The target is a YybH family protein from Fibrella, possibly a single domain of it: MKLRLLLFVCLSMSGISLAQPSADQQIRAIRQQFNEAIARHDTTHLASFFTDDYTLLSARNTEAKGKEGGKRALANAFRTQKNVVYVRTPTQIDVFASWHMASETGRWTGTWQETDGTVMLTGTYLAKWHQINGQWALRAEVFTPLTCSGSSYCEKGPGVK

The starting design is a helical minibinder of 63 residues: MRDEFAELAERMRKRPGEMTVDELMQFINLAARNGYTDHRFLLALLDMIIDRTDRRRRRRRRR

Co-folded model of the target and the binder:
Amino acid sequence: MKLRLLLFVCLSMSGISLAQPSADQQIRAIRQQFNEAIARHDTTHLASFFTDDYTLLSARNTEAKGKEGGKRALANAFRTQKNVVYVRTPTQIDVFASWHMASETGRWTGTWQETDGTVMLTGTYLAKWHQINGQWALRAEVFTPLTCSGSSYCEKGPGVK
Amino acid sequence: MRDEFAELAERMRKRPGEMTVDELMQFINLAARNGYTDHRFLLALLDMIIDRTDRRRRRRRRR
């Protein structure tokens, strides 16, 4: 019988303490897995987090649709931005359980190497999640860049797509 | 002065259904840059983007 440390405190409630993680906790865990997959540049794993009708509006002025569109957008970033890492950190998650939906707002960072320095690009994002067959997946993401430093890259506008 | 933001806000109040995905994204970007952090407002703009992208997908299917 395996019991996690968090659940030991709840065992005094006669087994009710083995409740499933909340939708908020599930989404935060999935976002963490997403960040880890980005750090590995694992586009196949990243695509698994998207719904079939996923919509992306990226900070680099790209629009992508669907699971394969999201995969391709990330693959393009990994190819063109040397050693890029994006980290997305939720600030607030609101769950609409009866509709199998949730919303997320947060902050993001992107770091990568240019010939004249390391770029730090930061901003905010908005996301929607759908629960499909019991699994939370990303329905839409929109990214806003706010600050850029470290390279002459920052003097350019969004790249050509 | 944020004249572009005010113009987009006016169009949102008068004709929200006519805003394009590009205009909605511009609105989100300007809101974020101007420190407007009302999460419900921003998420409503995202919902409109989702609706617009769904409409474009339906129109493409009718070929």

The site lies across the target's β-strands, where hydrophobic Leu57, Leu126 and Val142 sit alongside charged Glu63, Lys65, Lys128 and Arg139. The binder covers it with its second and third helices. All structures here are computed, and every effect on binding is judged from the modelled interface, not measured.

Is the M25W variant a predicted gain, a loss, or neutral for binding?

Result: A large loss. The binder's Met25, in helix 2, rests against the target's Leu57 and Val142, whereas the tryptophan variant finds no reliable placement. A rigid double ring probably suits this spot less well than a flexible chain. The starting design stays.

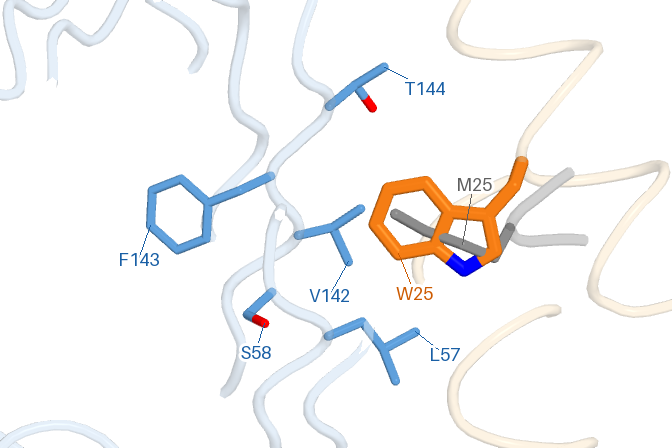
M25W near the target's Leu57 and Val142, with the old side chain gray, the new one orange and target residues blue. Each close-up shows one of several predicted models, with close polar atoms joined by dashes; a bond that most other predictions lack is treated as absent in the text.

Is the target predicted to be bound less tightly after N29Q?

Result: Yes, less tightly, by prediction. Asn29 in helix 2 hydrogen-bonds to the target's Thr144. The longer glutamine still touches Thr144 but bonds to the backbone of Pro145 instead. The binder also loses Ala32's contact with Thr144 and His39's hydrogen bond to the target's Gln92, suggesting that the extra reach unsettles the fit. Asn29 stays.

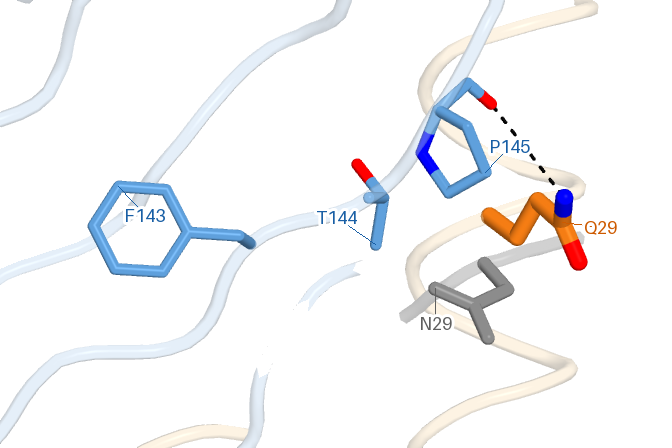
N29Q beside the target's Phe143, Thr144 and Pro145.

Good or bad for predicted binding: D47K/D54A?

Result: Very bad. In helix 3, Asp47 and Asp54 form salt bridges with the target's Lys128 and Arg139, respectively. The variant reverses one charge, removes the other and has no dependable binding arrangement. Losing this charge matching is a likely cause, though the two changes cannot be separated.

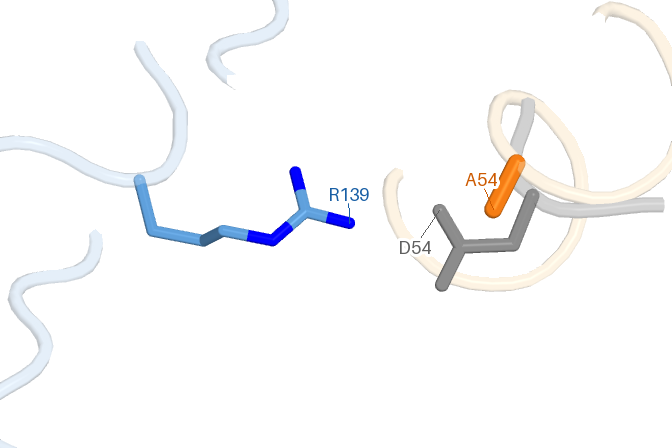
D54A near the target's Arg139, with the variant laid onto the earlier design's pose.

Would the H39S/D47Y variant be expected to bind less well than the best design so far?

Result: Yes, much weaker binding is predicted. His39 in helix 3 lies against the target's Gln92 and Thr105 and hydrogen-bonds to both. Serine has less reach, and tyrosine lacks the charge with which Asp47 attracts the target's Lys128. Either could explain why the modelled placement becomes uncertain.

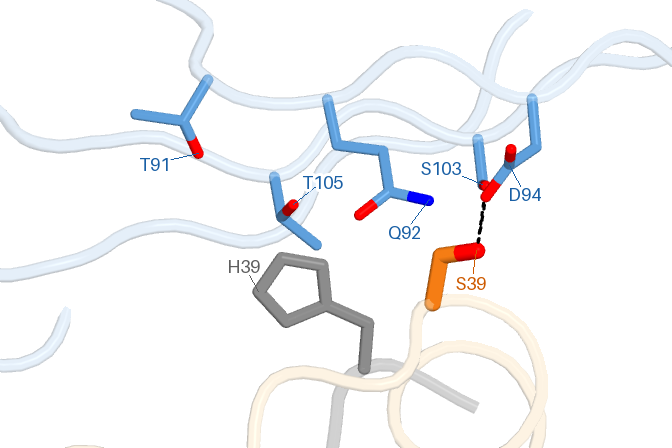
H39S near the target's Gln92, Asp94 and Thr105.

Is the H39P variant predicted to bind less well than the best design so far?

Result: No, it is predicted to bind better. Proline gives up histidine's hydrogen bonds and settles against the target's Asp94 and Phe96. The binder's Arg40 and Leu43 now meet Phe96 too, and Leu46 reaches the target's Ala140. This packing seems to outweigh the loss of Asn29's hydrogen bond and Ala32's contact with the target's Thr144, and of Thr53's contact with its Thr55. Proline's rigid ring may also suit the early part of a helix. H39P is carried forward.

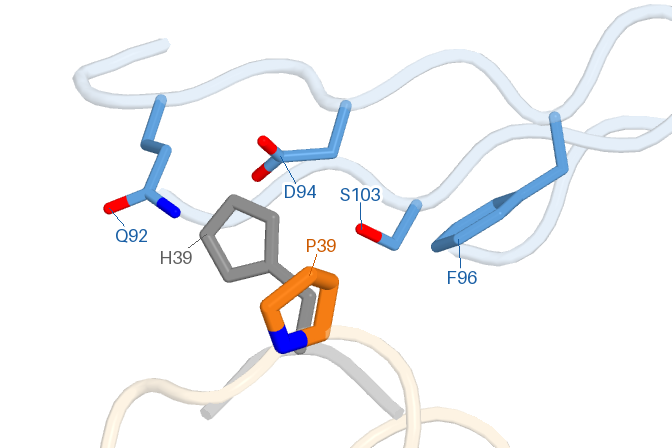
H39P near the target's Gln92, Asp94 and Phe96, with the old binder laid onto the new pose.

Does R40F strengthen or weaken the modelled complex?

Result: It weakens it greatly. Arg40 in helix 3 lies against the target's Phe96. Phenylalanine keeps that contact and adds the target's Trp99, so the contacts do not explain the loss. Arginine's charge or flexibility may matter beside these rings, and it stays.

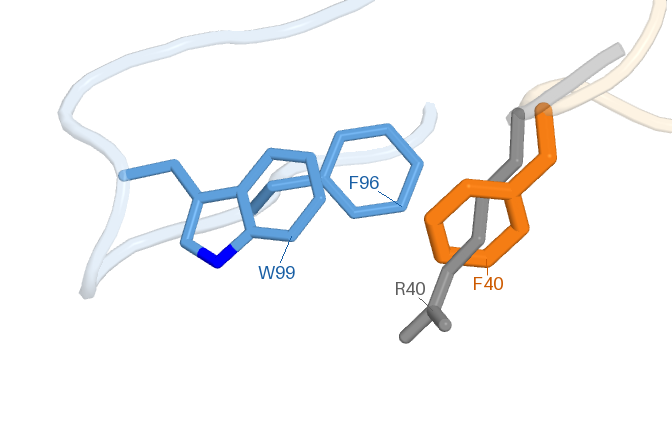
R40F beside the target's Phe96 and Trp99.

Should L42Y/R56V be labelled a predicted gain, a loss, or neutral?

Result: A large loss. In helix 3, Leu42 touches the target's Leu126, and Arg56 forms a salt bridge with its Glu63. The variant cannot be docked with confidence. Tyrosine may crowd the hydrophobic contact, and valine cannot pair with a charge, but their shares of the harm are unknown.

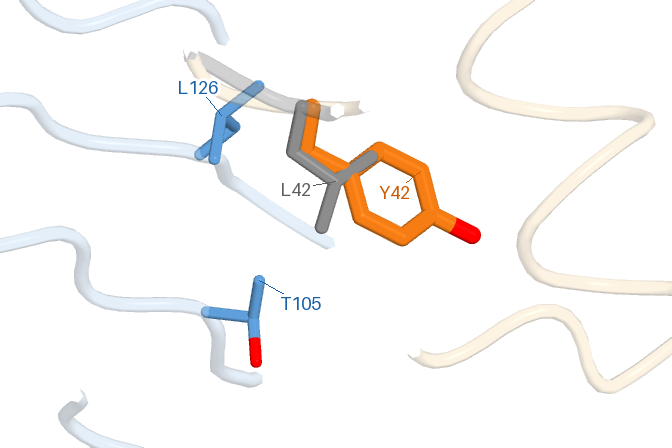
L42Y near the target's Thr105 and Leu126, with the variant laid onto the earlier design's pose.

Is the target predicted to be bound less tightly after R2D/N29Q?

Result: No, more tightly, by prediction. Position 2, in a binder loop, makes no lasting target contact as either residue. Asn29 by now only grazes the target's Thr124, Thr144 and Leu146, while glutamine packs against the latter two. N29Q hurt earlier, but this time there is no hydrogen bond to sacrifice. That altered setting could explain the reversal, as could R2D's effect on overall charge. Both changes are kept.

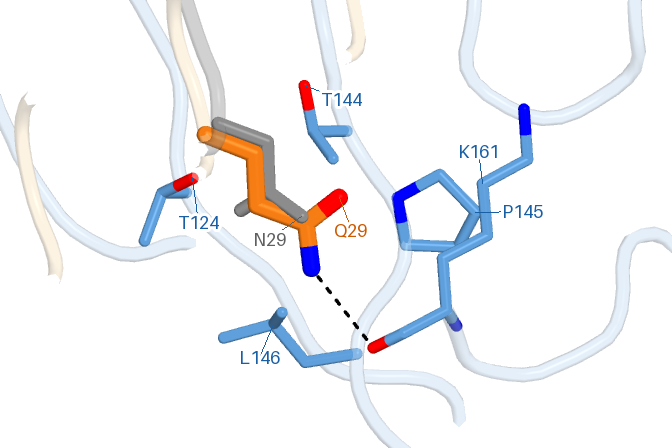
N29Q near the target's Thr124, Thr144 and Leu146.

Good or bad for predicted binding: R33G/D47N?

Result: Very bad, with no trustworthy placement on the target. Arg33 in helix 2 only brushes the target's Lys161, but glycine could loosen that helix. Asparagine keeps roughly the shape of Asp47 without the charge for its salt bridge to the target's Lys128. That charge may be important, although R33G clouds the comparison.

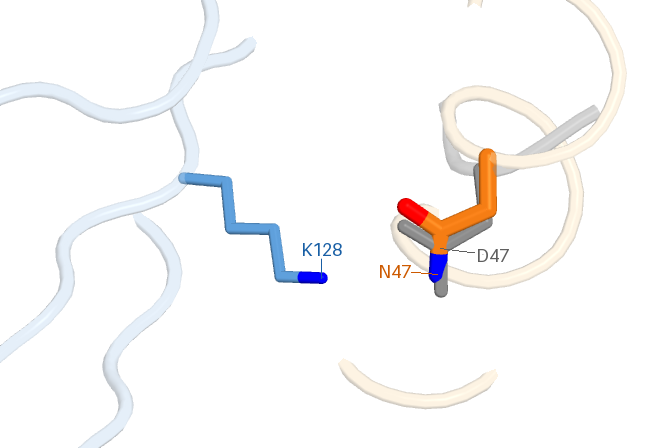
D47N near the target's Lys128, with the variant laid onto the earlier design's pose.

Would the I28L variant be expected to bind less well than the best design so far?

Result: Yes, far weaker binding is predicted. Ile28 in helix 2 sits against the target's Leu126. Leucine has the same size and a similar hydrophobic character, yet leaves the binder's position in doubt. The branching of the side chain probably matters here, so Ile28 stays.

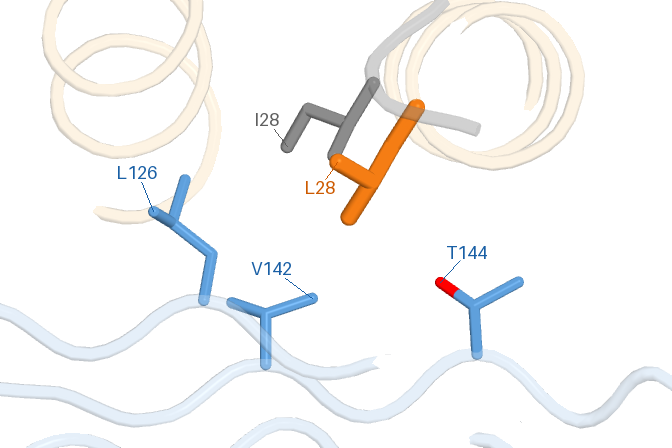
I28L near the target's Leu126, Val142 and Thr144.

Is the A32G/T53M variant predicted to bind less well than the best design so far?

Result: No, it is predicted to bind better. Position 32 in helix 2 has no steady target contact before or after. Thr53 in helix 3 touches the target's Glu63 and hydrogen-bonds to its Lys65. Methionine gives up that bond and stretches across Thr55, Leu57 and Glu63. The binder's Arg57 also comes near the like charge of Lys65, apparently at a tolerable cost. Wider nonpolar packing is a plausible source of the gain, though neither change is tested alone. Both are carried forward.

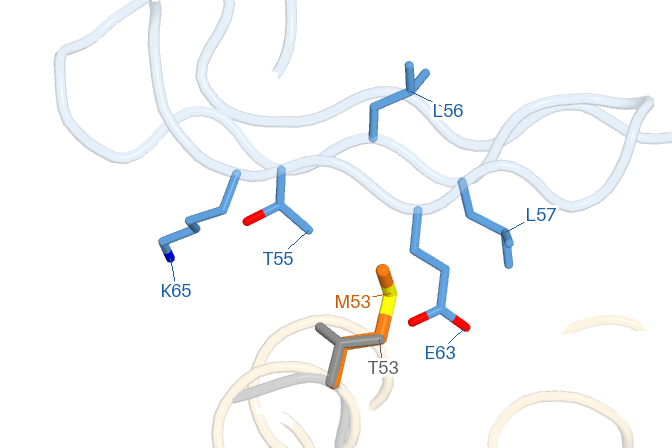
T53M among the target's Thr55, Leu57, Glu63 and Lys65.

Does L42P/R57F strengthen or weaken the modelled complex?

Result: It weakens it greatly. Proline at 42 touches the target's Ser103 in place of leucine's partner, Leu126, and may distort helix 3. Phenylalanine at 57, further along that helix, keeps arginine's contact with the target's Lys65 without the repulsion. Any benefit there fails to rescue the pair.

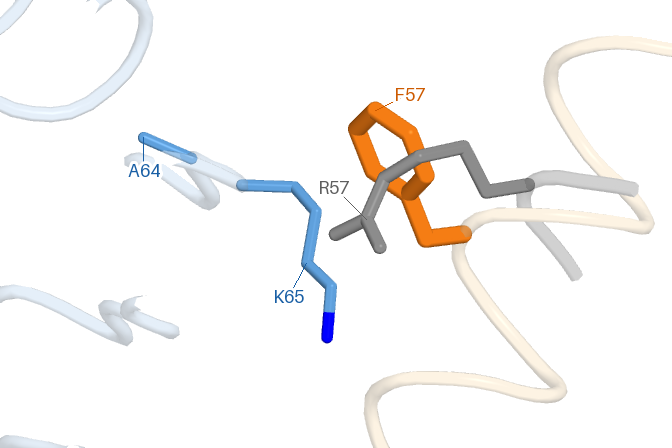
R57F beside the target's Ala64 and Lys65.

Is the L46M/R56I variant a predicted gain, a loss, or neutral?

Result: A large loss. Leu46 in helix 3 nestles among the target's Leu126, Ala127, Lys128, Ala140 and Val142. Methionine may fill that space less snugly, while isoleucine cannot keep Arg56's salt bridge to the target's Glu63. Together they yield no convincing bound arrangement.

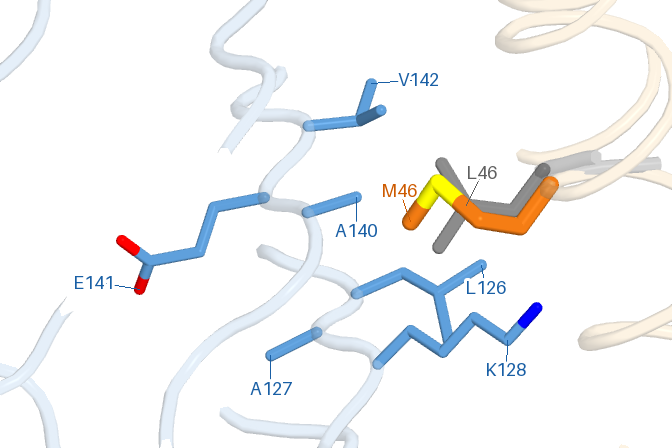
L46M among the target's Leu126, Ala127, Lys128, Ala140 and Val142.

Is the target predicted to be bound less tightly after M48R/R57D?

Result: Yes, much less tightly, by prediction. Position 48 in helix 3 makes no regular target contact as either residue. Aspartate at 57 turns repulsion from the target's Lys65 into a salt bridge, so the contacts leave the loss unexplained. Replacing Met48 might disturb the binder's own packing, but R57D could also be responsible.

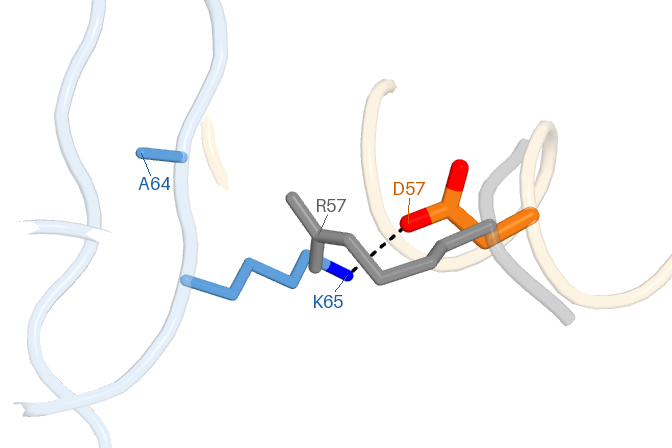
R57D beside the target's Ala64 and Lys65.

Good or bad for predicted binding: M25W/R40F?

Result: Very bad. Tryptophan keeps methionine's contact with the target's Leu57, leaves Val142 and spreads toward Ala59, Asn61, Thr144, Pro145 and Gly159, hydrogen-bonding to the backbone of Ser58 and Phe143. Phenylalanine at 40 again adds the target's Trp99 to Phe96. Each change hurt alone in an earlier design, and their extra contacts evidently do not amount to a better fit.

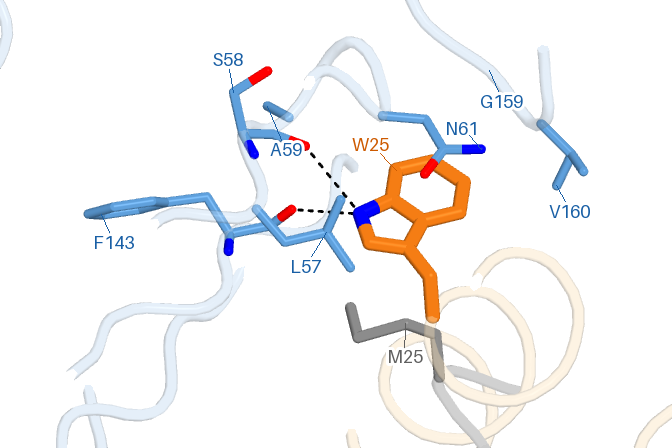
M25W among the target's Leu57, Ser58, Ala59, Asn61 and Phe143.

Would the M25W/R57D variant be expected to bind less well than the best design so far?

Result: Yes, much weaker binding is predicted. Tryptophan retains the target's Leu57 and Val142 and adds Asn61 and Lys161, while Asp57 pairs with its Lys65. The binder's Ile49 and Met53 gain contacts with Leu57 and Lys65, respectively. However, its Leu46 loses the target's Lys128 and Val142, and its Asp22 approaches the like charge of Glu63. The bulky ring may be shifting the binder at the expense of its central packing.

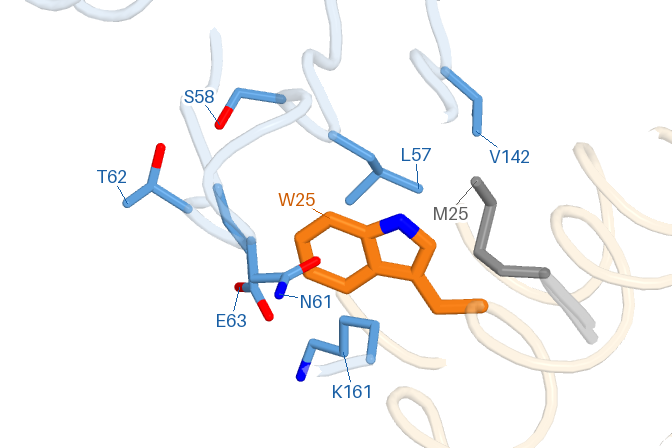
M25W near the target's Leu57, Asn61, Val142 and Lys161.

Is the R40F/R57D variant predicted to bind less well than the best design so far?

Result: Yes, it is predicted to bind far less well. Phenylalanine takes over Arg40's contact with the target's Phe96, but the binder's Pro39 loses touch with that ring. Asp57 again forms a salt bridge with the target's Lys65. That bridge has rescued none of these pairings, though its effect alone is unknown.

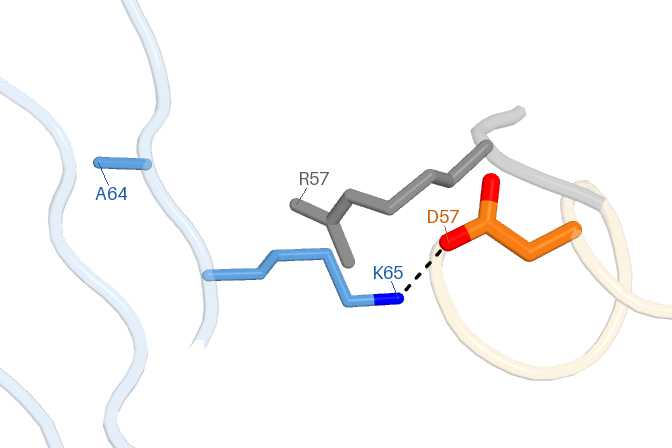
R57D next to the target's Ala64 and Lys65.

Does I50A/R57M strengthen or weaken the modelled complex?

Result: It weakens it greatly, and the binder has no well-defined placement. Ile50 in helix 3 fills the space by the target's Thr55, Arg139 and Ala140, where alanine would probably leave a gap. Methionine at 57 removes the like charge near the target's Lys65, but the two effects cannot be told apart.

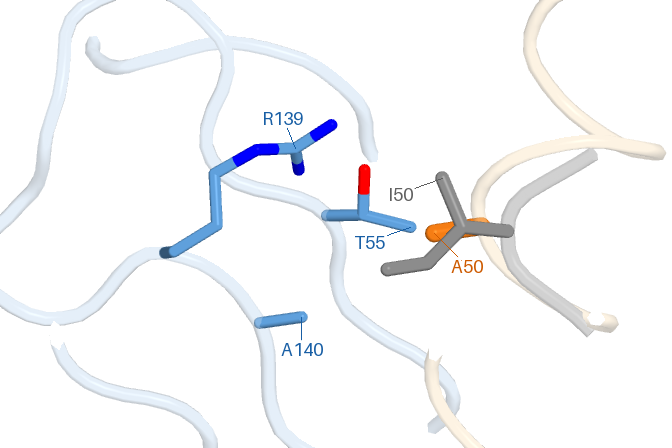
I50A near the target's Thr55, Arg139 and Ala140, with the variant laid onto the earlier design's pose.

The best design overall carries R2D/N29Q/A32G/H39P/T53M. It has a confidently modelled interface and is predicted to bind far better than the start.

Its sequence is: MDDEFAELAERMRKRPGEMTVDELMQFIQLAGRNGYTDPRFLLALLDMIIDRMDRRRRRRRRR

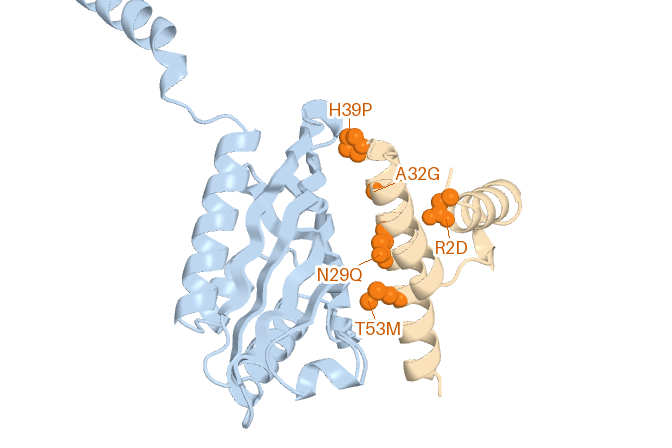
The final complex, with the target pale blue, the binder pale orange and side chains that differ from the start as orange spheres.

For this target, the predictions favor closely fitted, nonaromatic hydrophobic side chains at the centre. The binder's Met25 covers the target's Leu57 and Val142, Ile28 and Leu42 meet Leu126, and Leu46 and Ile50 cover the area around Ala140. At one end of helix 3, Pro39, Arg40 and Leu43 gather around the target's Phe96. Toward the other, Met53 lies across its Thr55 and Leu57.

Around that core, the predictions favor keeping complementary charges: the binder's Asp47 with the target's Lys128, Arg56 with Glu63, and Asp54 with Lys65, which replaces its initial partner Arg139. The evidence for these charges, and for Leu42, Leu46 and Ile50, comes only from paired changes.

The clearest things to avoid are tryptophan at 25, leucine at 28 and phenylalanine at 40, each of which sharply weakens predicted binding on its own. No variant that replaces Arg57 helps either, despite the like charge nearby. An added contact or salt bridge is not enough here: the predictions favor preserving the fit of the whole surface.